# Designing a minibinder against a Marivita DUF2059 protein

The target was a DUF2059 domain-containing protein from Marivita.

Target sequence: MKHVLSIVLFVTLPISALAETQLERLETISEQMTSGMFEAMIRMVEKEGGNPAPLRDAIPDSTWNDVYRDAGACLLDRYTNASSASVVDDMLDRMEAFIPQIAEMDLETMEEDTDFLPEGISEEFSLQVNSECGLTNLMMERMEESGFMAAMMQSMMEIDAQ

Starting binder sequence: SEEVAELYEEFLEIHRKVVELADELGLDAAGKGAIFMLFLFYMLMLRRVRRNSGDDEKIARILRRGIRKFRAIYRVLEREEERQRRRRRRR

Computed backbone of the complex, before any changes:
Amino acid sequence: MKHVLSIVLFVTLPISALAETQLERLETISEQMTSGMFEAMIRMVEKEGGNPAPLRDAIPDSTWNDVYRDAGACLLDRYTNASSASVVDDMLDRMEAFIPQIAEMDLETMEEDTDFLPEGISEEFSLQVNSECGLTNLMMERMEESGFMAAMMQSMMEIDAQ
Amino acid sequence: SEEVAELYEEFLEIHRKVVELADELGLDAAGKGAIFMLFLFYMLMLRRVRRNSGDDEKIARILRRGIRKFRAIYRVLEREEERQRRRRRRR
Repeated sequence: MKHVLSIVLFVTLPISALAETQLERLETISEQMTSGMFEAMIRMVEKEGGNPAPLRDAIPDSTWNDVYRDAGACLLDRYTNASSASVVDDMLDRMEAFIPQIAEMDLETMEEDTDFLPEGISEEFSLQVNSECGLTNLMMERMEESGFMAAMMQSMMEIDAQ
Repeated sequence: SEEVAELYEEFLEIHRKVVELADELGLDAAGKGAIFMLFLFYMLMLRRVRRNSGDDEKIARILRRGIRKFRAIYRVLEREEERQRRRRRRR
């Protein structure tokens, strides 16, 4: 009894605890990168003399809902068909490795290209897939609804006036 | 530097062409907004480097990345333009 339960628990728990779908990975990475990038943009505005408060008040929700998950699944399917699951894993690895660097992002300390494109995937293809699957539109809609677009335009006007 | 000035002119020109083609194709506010936000991001980075160090090599690298990005967007929009022309010919 205890030995059999231990074996079953051992096999199921480690596999379940370590296994993560590419879509689950992409969702986690996207939420963390998106949230971090908004904070980085606000830090850049502040360093240039802009007022960060209106932007902080307008940070859009970075979490995925089912519409975002459908768009993410579309993207993964397109990239896999153009390359392979292992190439997509490499892309996700590189994106994930970038996340801790976002908190320290500053143009004067960032020297390298942060291109995450898989081997054999052009930037043109990536842009087209992102557009066709709708991820760009979904994020832009959230930025418009939250007021981030308007706050950003106002911040740039204030920076230019200095 | 002369290289930076030439790259900056090229960057502004390709961005202008992207905006014009996006307008001709009738992109919605979300699509036009994405193009605009990308441009603002590059302008902010360029301003930062110019004010802090004025490092021409960094400025050139940023401009080359921006030019490359907007050229890629332009090609995607050209593909959409060709699709629209084909649909009109079939009508």

All structures and effects on binding described here were computed, and none has been tested by experiment.

## Trial 1: F36K and M43K

In the binder's second helix, F36 rested against target M153, while M43 had no lasting contact. Predicted binding strength for the double mutant was higher than for the starting design, making it the running best.

K36 still lay against M153, as lysine's long hydrocarbon stem allows, and K43 formed a salt bridge with target D160. Added positive charge plausibly suited this acidic target, though neither mutation was tested alone.

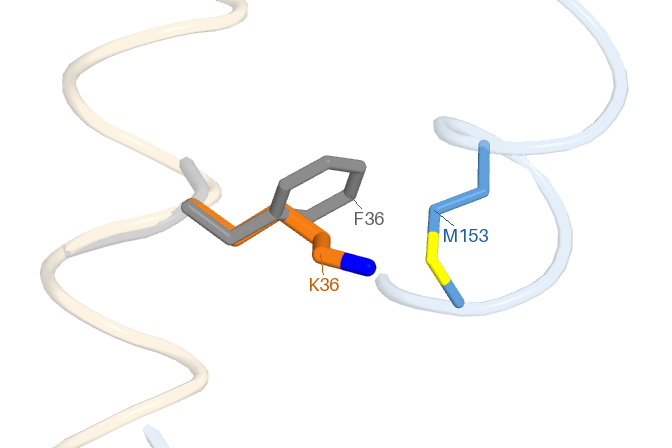
F36K beside target M153, with the old side chain in gray, the new one in orange and target residues in blue. In every panel, a dashed line is a polar contact in that particular model; the text counts only contacts that most of the models share.

## Trial 2: G33L, I73L and R79T

Binder G33, in helix 2, grazed target M140 and M149. In helix 3, I73 leaned on target L127 and R79 paired with target E124. With these mutations, the binder was predicted to hold the target more loosely, so they were dropped.

L33 reached target M149 and M153, but L73 only brushed L127 and T79 lost the salt bridge. A loosened helix 3 may have contributed, or leucine may have crowded the space left by glycine.

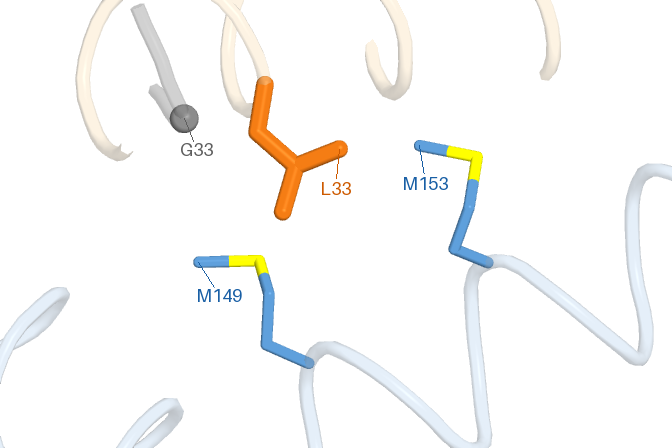
G33L with target M149 and M153.

## Trial 3: R61N, R65M and A72E

Along binder helix 3, R61 had no stable partner, R65 skimmed target M110, E111 and E112, and A72 sat against target E123. Together, the mutations were expected to lower affinity and were not kept.

N61 found no partner, M65 touched E112, and E72 placed a negative charge beside E123. Removing arginines and adding glutamate near an acidic surface probably hurt.

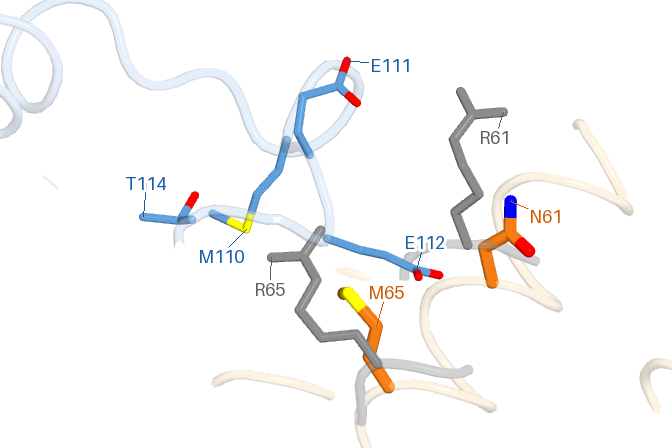
R65M and R61N near target M110, E111, E112 and T114.

## Trial 4: A30V and R65Q

Binder A30, early in helix 2, touched target N137, and R65 lay lightly against the target loop around E111. With both mutations in place, the binder underperformed the running best in predicted binding and was set aside.

V30 extended to target M140 and E141, and Q65 hydrogen-bonded to the E111 backbone. These gains did not explain the decline; lost positive charge or valine's poorer fit in a helix might.

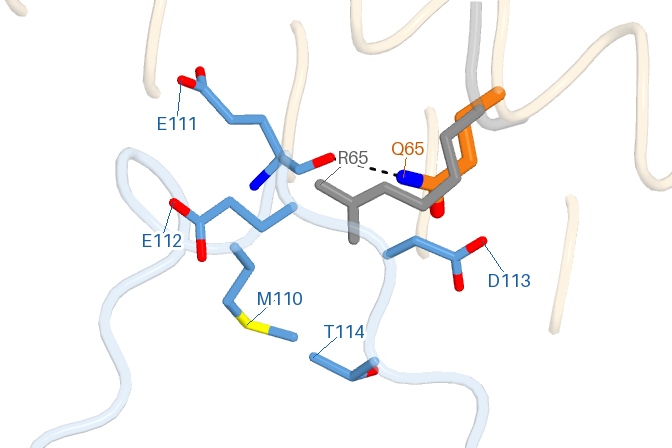
R65Q beside the target stretch from M110 to T114.

## Trial 5: K43R

Binder K43 formed a salt bridge with target D160. Computed binding strength for K43R seemed level with the running best, so lysine stayed.

Arginine preserved the bridge and also touched target M156. Either basic side chain apparently served here.

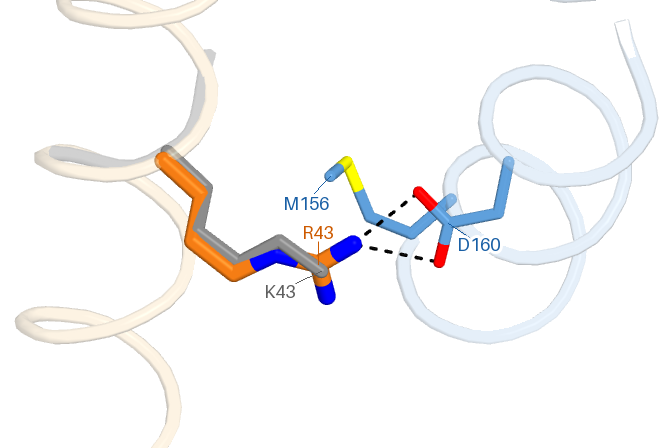
K43R with target M156 and D160.

## Trial 6: R79Y

Binder R79, late in helix 3, paired with target E124. Carrying R79Y, the binder was predicted to bind much as before, and the running best stood.

Tyrosine gave up the bridge and only grazed target Q128, while binder V76 gained contact with target L127. The bridge seemed dispensable, suggesting that its loss alone did not explain trial 2.

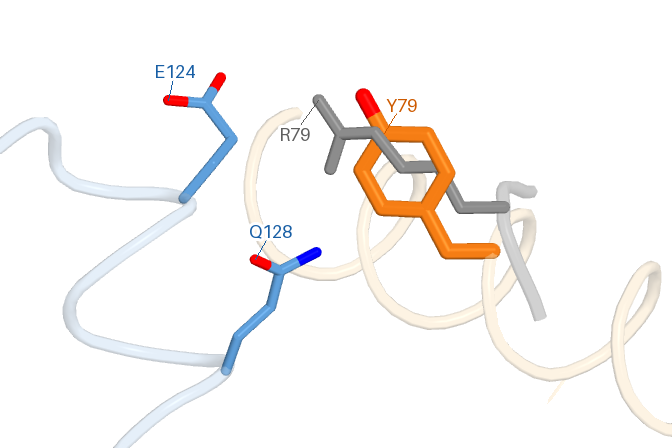
R79Y with target E124 and Q128.

## Trial 7: M37L

Binder M37, in helix 2, nestled among target M140, M143, M149 and M152. M37L was expected to raise affinity and was carried forward.

Leucine kept firm contact only with M149, and binder K43 lost its bridge to target D160. However, binder A30, F41 and L44 gained contacts with target M140, M152 and I159, respectively. The shorter, less flexible leucine may have let the helix settle better against this methionine-rich surface.

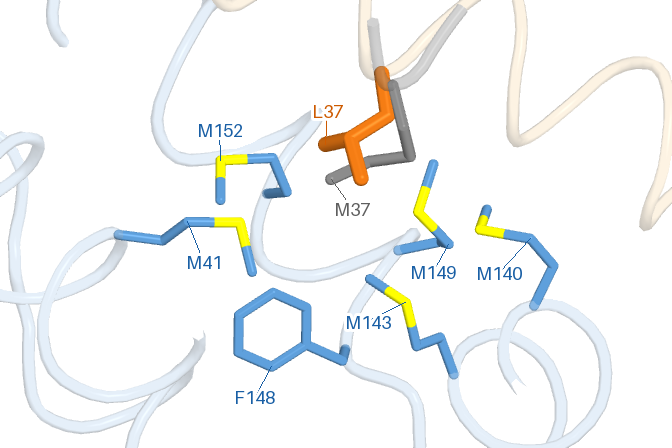
M37L among target M41, M140, M143, F148, M149 and M152.

## Trial 8: F41L, N52E and R79K

Binder F41 lay against target M41 and M152, N52 hydrogen-bonded to target E108, and R79 paired with target E124. With these mutations, the binder matched the running best in predicted affinity without replacing it.

L41 retained only M41, E52 sat near the target's acidic D106 and E108, and K79 lost the bridge. New contacts nearby, including binder L44 with target M44, may have offset these apparent costs.

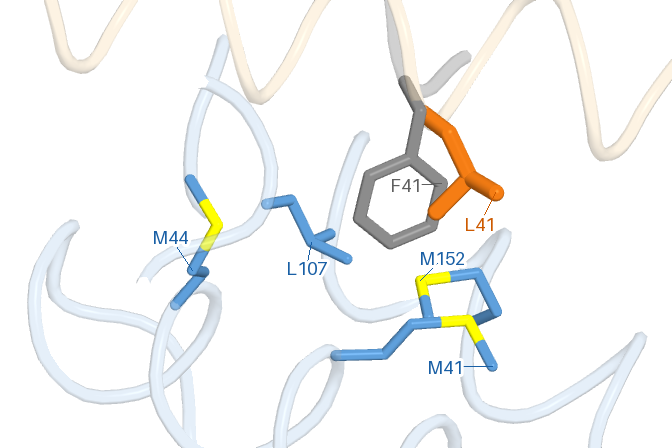
F41L with target M41, M44, L107 and M152.

## Trial 9: M45I

Binder M45, in helix 2, touched target L107 and M110. Modelled binding strength for M45I was lower than for the running best, so methionine stayed.

Isoleucine kept L107 but not M110, and binder F41 lost target M41 and M152. A short side chain branched near the backbone probably lacked the reach this site needed, and salt bridges gained elsewhere did not compensate.

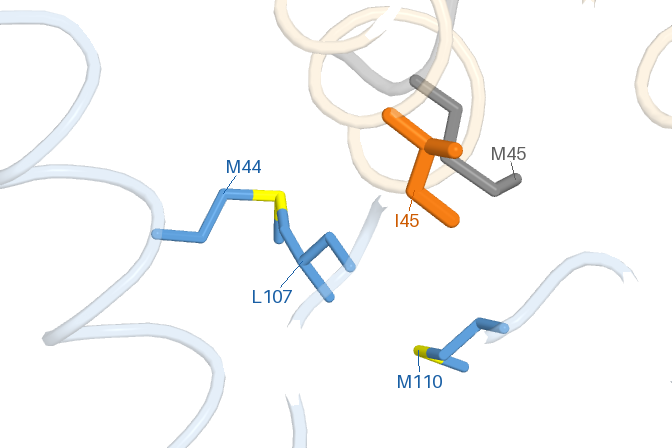
M45I with target M44, L107 and M110.

## Trial 10: R48Y and K69Y

Binder R48, in helix 2, bridged to target E48 and lay along L107 and E108. Binder K69, in helix 3, bridged to target E123. With both tyrosines, the binder was predicted to bind more loosely, and the pair was discarded.

The rings kept those neighbors and added target K47 and L127, respectively, but neither could form a salt bridge. Extra packing seemed a poor substitute for charge pairing at one or both sites.

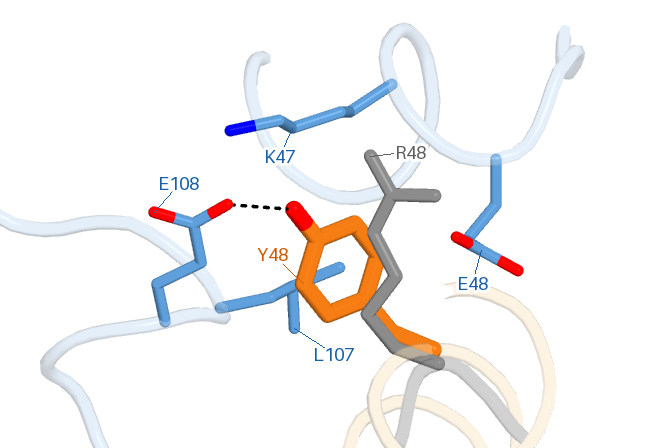
R48Y with target K47, E48, L107 and E108.

## Trial 11: A30Q and K58R

Binder A30 touched target N137 and M140, while K58, in helix 3, hydrogen-bonded to the backbone of target E108. The mutations were expected to lower affinity and were not adopted.

Q30 added target E141, and R58 formed a salt bridge with E108. Meanwhile, binder F41 lost target M152 and binder L44 lost target I159. Gains at the edges may have come at the expense of central packing.

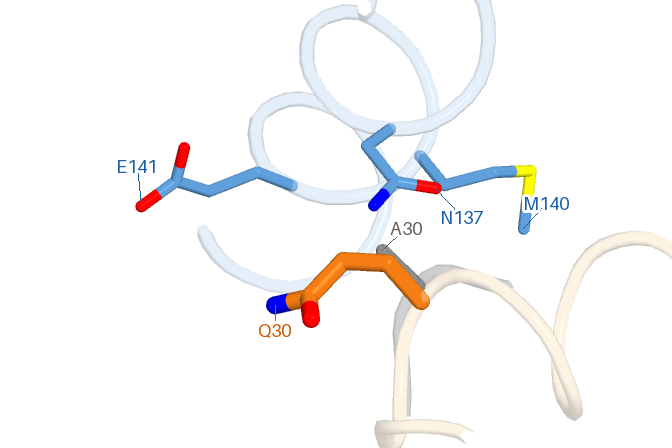
A30Q with target N137, M140 and E141.

## Trial 12: L37I

Binder L37 rested on target M149. With L37I in place, the binder fell short of the running best in computed affinity, and leucine was retained.

Isoleucine touched target M152 and M153 as well as M149. Like methionine, it contacted more of the target than leucine yet fared worse, suggesting that shape mattered more than breadth of contact. Its branch near the backbone may also have suited the helix less well.

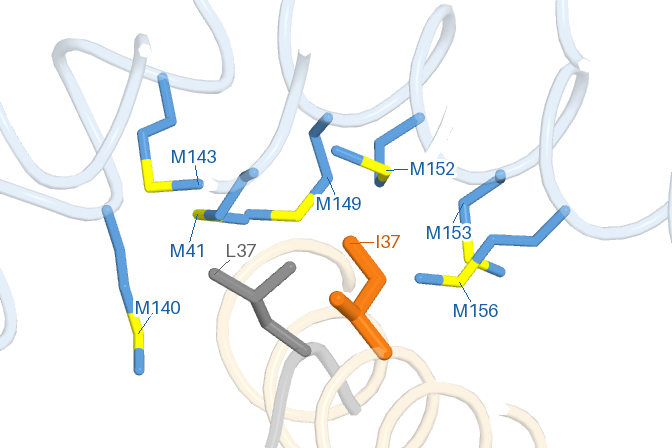
L37I among target M41, M140, M143, M149, M152, M153 and M156.

## Trial 13: A34Y, L40E and M45Q

Along binder helix 2, A34 touched target M140, L40 touched target M156, and M45 touched target L107 and M110. Predicted binding strength for the triple mutant was higher, and it became the running best.

Y34 covered target T136 as well as M140. E40 lay along target M153 and M156, although its charge approached D160. Q45, unbranched near the backbone like methionine, hydrogen-bonded to the backbones of L107 and M110. Those bonds and the tyrosine's packing were plausible gains, but no mutation could be credited individually.

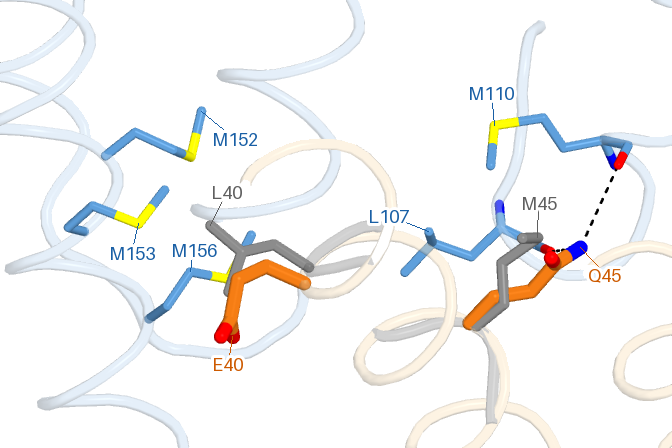
M45Q and L40E with target L107, M110, M152, M153 and M156.

## Trial 14: L25I and L77V

Neither binder L25, in helix 1, nor L77, in helix 3, had a lasting target contact. With both mutations, the binder was predicted to bind about as before, so the running best was unchanged.

The replacements also stayed off the interface, which probably explains why these conservative swaps mattered little.

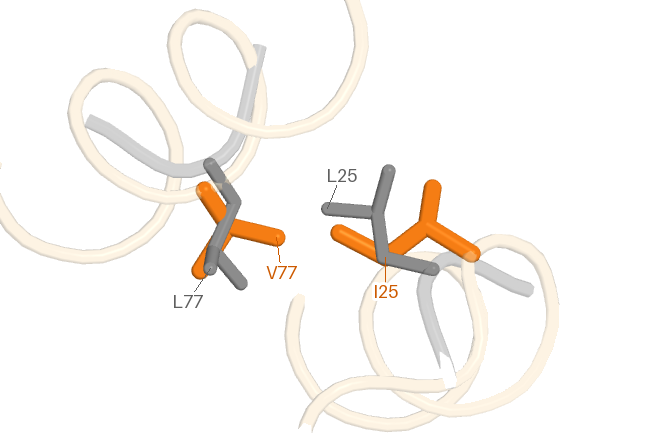
L25I and L77V, with no target residue close enough to draw.

## Trial 15: A30Q, R47H and N52E

Binder A30 touched target M140 and E141. Further along helix 2, R47 bridged to target E48 and lay against I159, while N52 hydrogen-bonded to target E108. The combination was expected to reduce affinity and was dropped.

Q30 added target N137, H47 replaced the salt bridge with a hydrogen bond, and E52 scarcely reached E108. Binder Q45 also lost its bonds to the target backbone. Weakened polar anchoring was a plausible cause. Every variant enlarging position 30 had also fared worse, though always alongside other mutations.

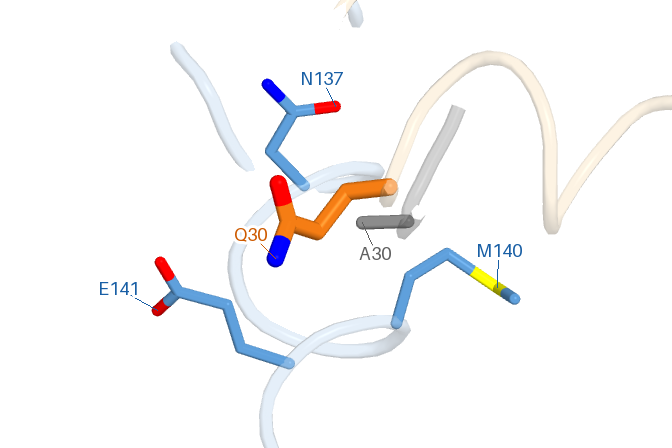
A30Q beside target N137, M140 and E141.

## Trial 16: D28E, A29N and F41Y

Binder D28, in the loop before helix 2, sat near the like charge of target E141. A29 grazed target E144, and F41 lay among target M41, M152 and M156. With these mutations, the binder fell far below the running best in predicted binding and was rejected.

E28 remained near E141, N29 had no steady partner, and Y41 left the methionines for target L107 and M110. Its hydroxyl may have been unwelcome in a nonpolar site that had tolerated leucine, although the other mutations could have contributed.

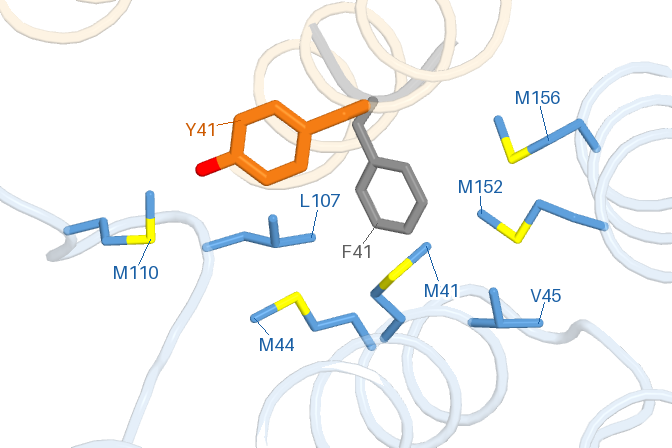
F41Y with target M41, M44, V45, L107, M110, M152 and M156.

## What the target wants from a binder

The best design came from trial 13 and carried A34Y, F36K, M37L, L40E, M43K and M45Q. Its predicted binding was far better than the starting design's, and its interface was modelled with confidence.

Final binder sequence: SEEVAELYEEFLEIHRKVVELADELGLDAAGKGYIKLLFEFYKLQLRRVRRNSGDDEKIARILRRGIRKFRAIYRVLEREEERQRRRRRRR

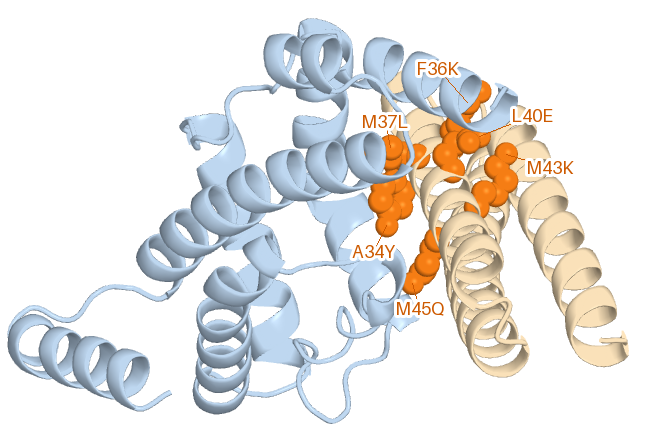
The final complex, with the target in pale blue, the binder in pale orange and side chains changed from the start as orange spheres.

The predictions favored binder helix 2 lying along the target's methionine-rich surface. The clearest preference was leucine at binder position 37, facing target M149, over methionine or isoleucine. Nonpolar F41 and L44 completed the center, around target M41, M152, M156 and I159. Binder Y34, K36 and E40 also packed against target methionines, though each arrived with other mutations. Position 45 appeared to need reach toward target L107 and M110, with glutamine able to bond to their backbones.

Around that center, the predictions favored basic binder residues facing target glutamates: R47 and R48 at E48, K58 at E108, R61 and R65 at E111, and R68 and K69 at E123. Binder I73 and V76 added nonpolar packing on target L127. Position 79 was more forgiving, and position 43 accepted lysine or arginine.

The predictions disfavored isoleucine at binder positions 37 and 45. On the less certain evidence of combined mutations, they also argued against enlarging A30, placing tyrosine at 41, and removing positive charge at 47, 48, 65 or 69.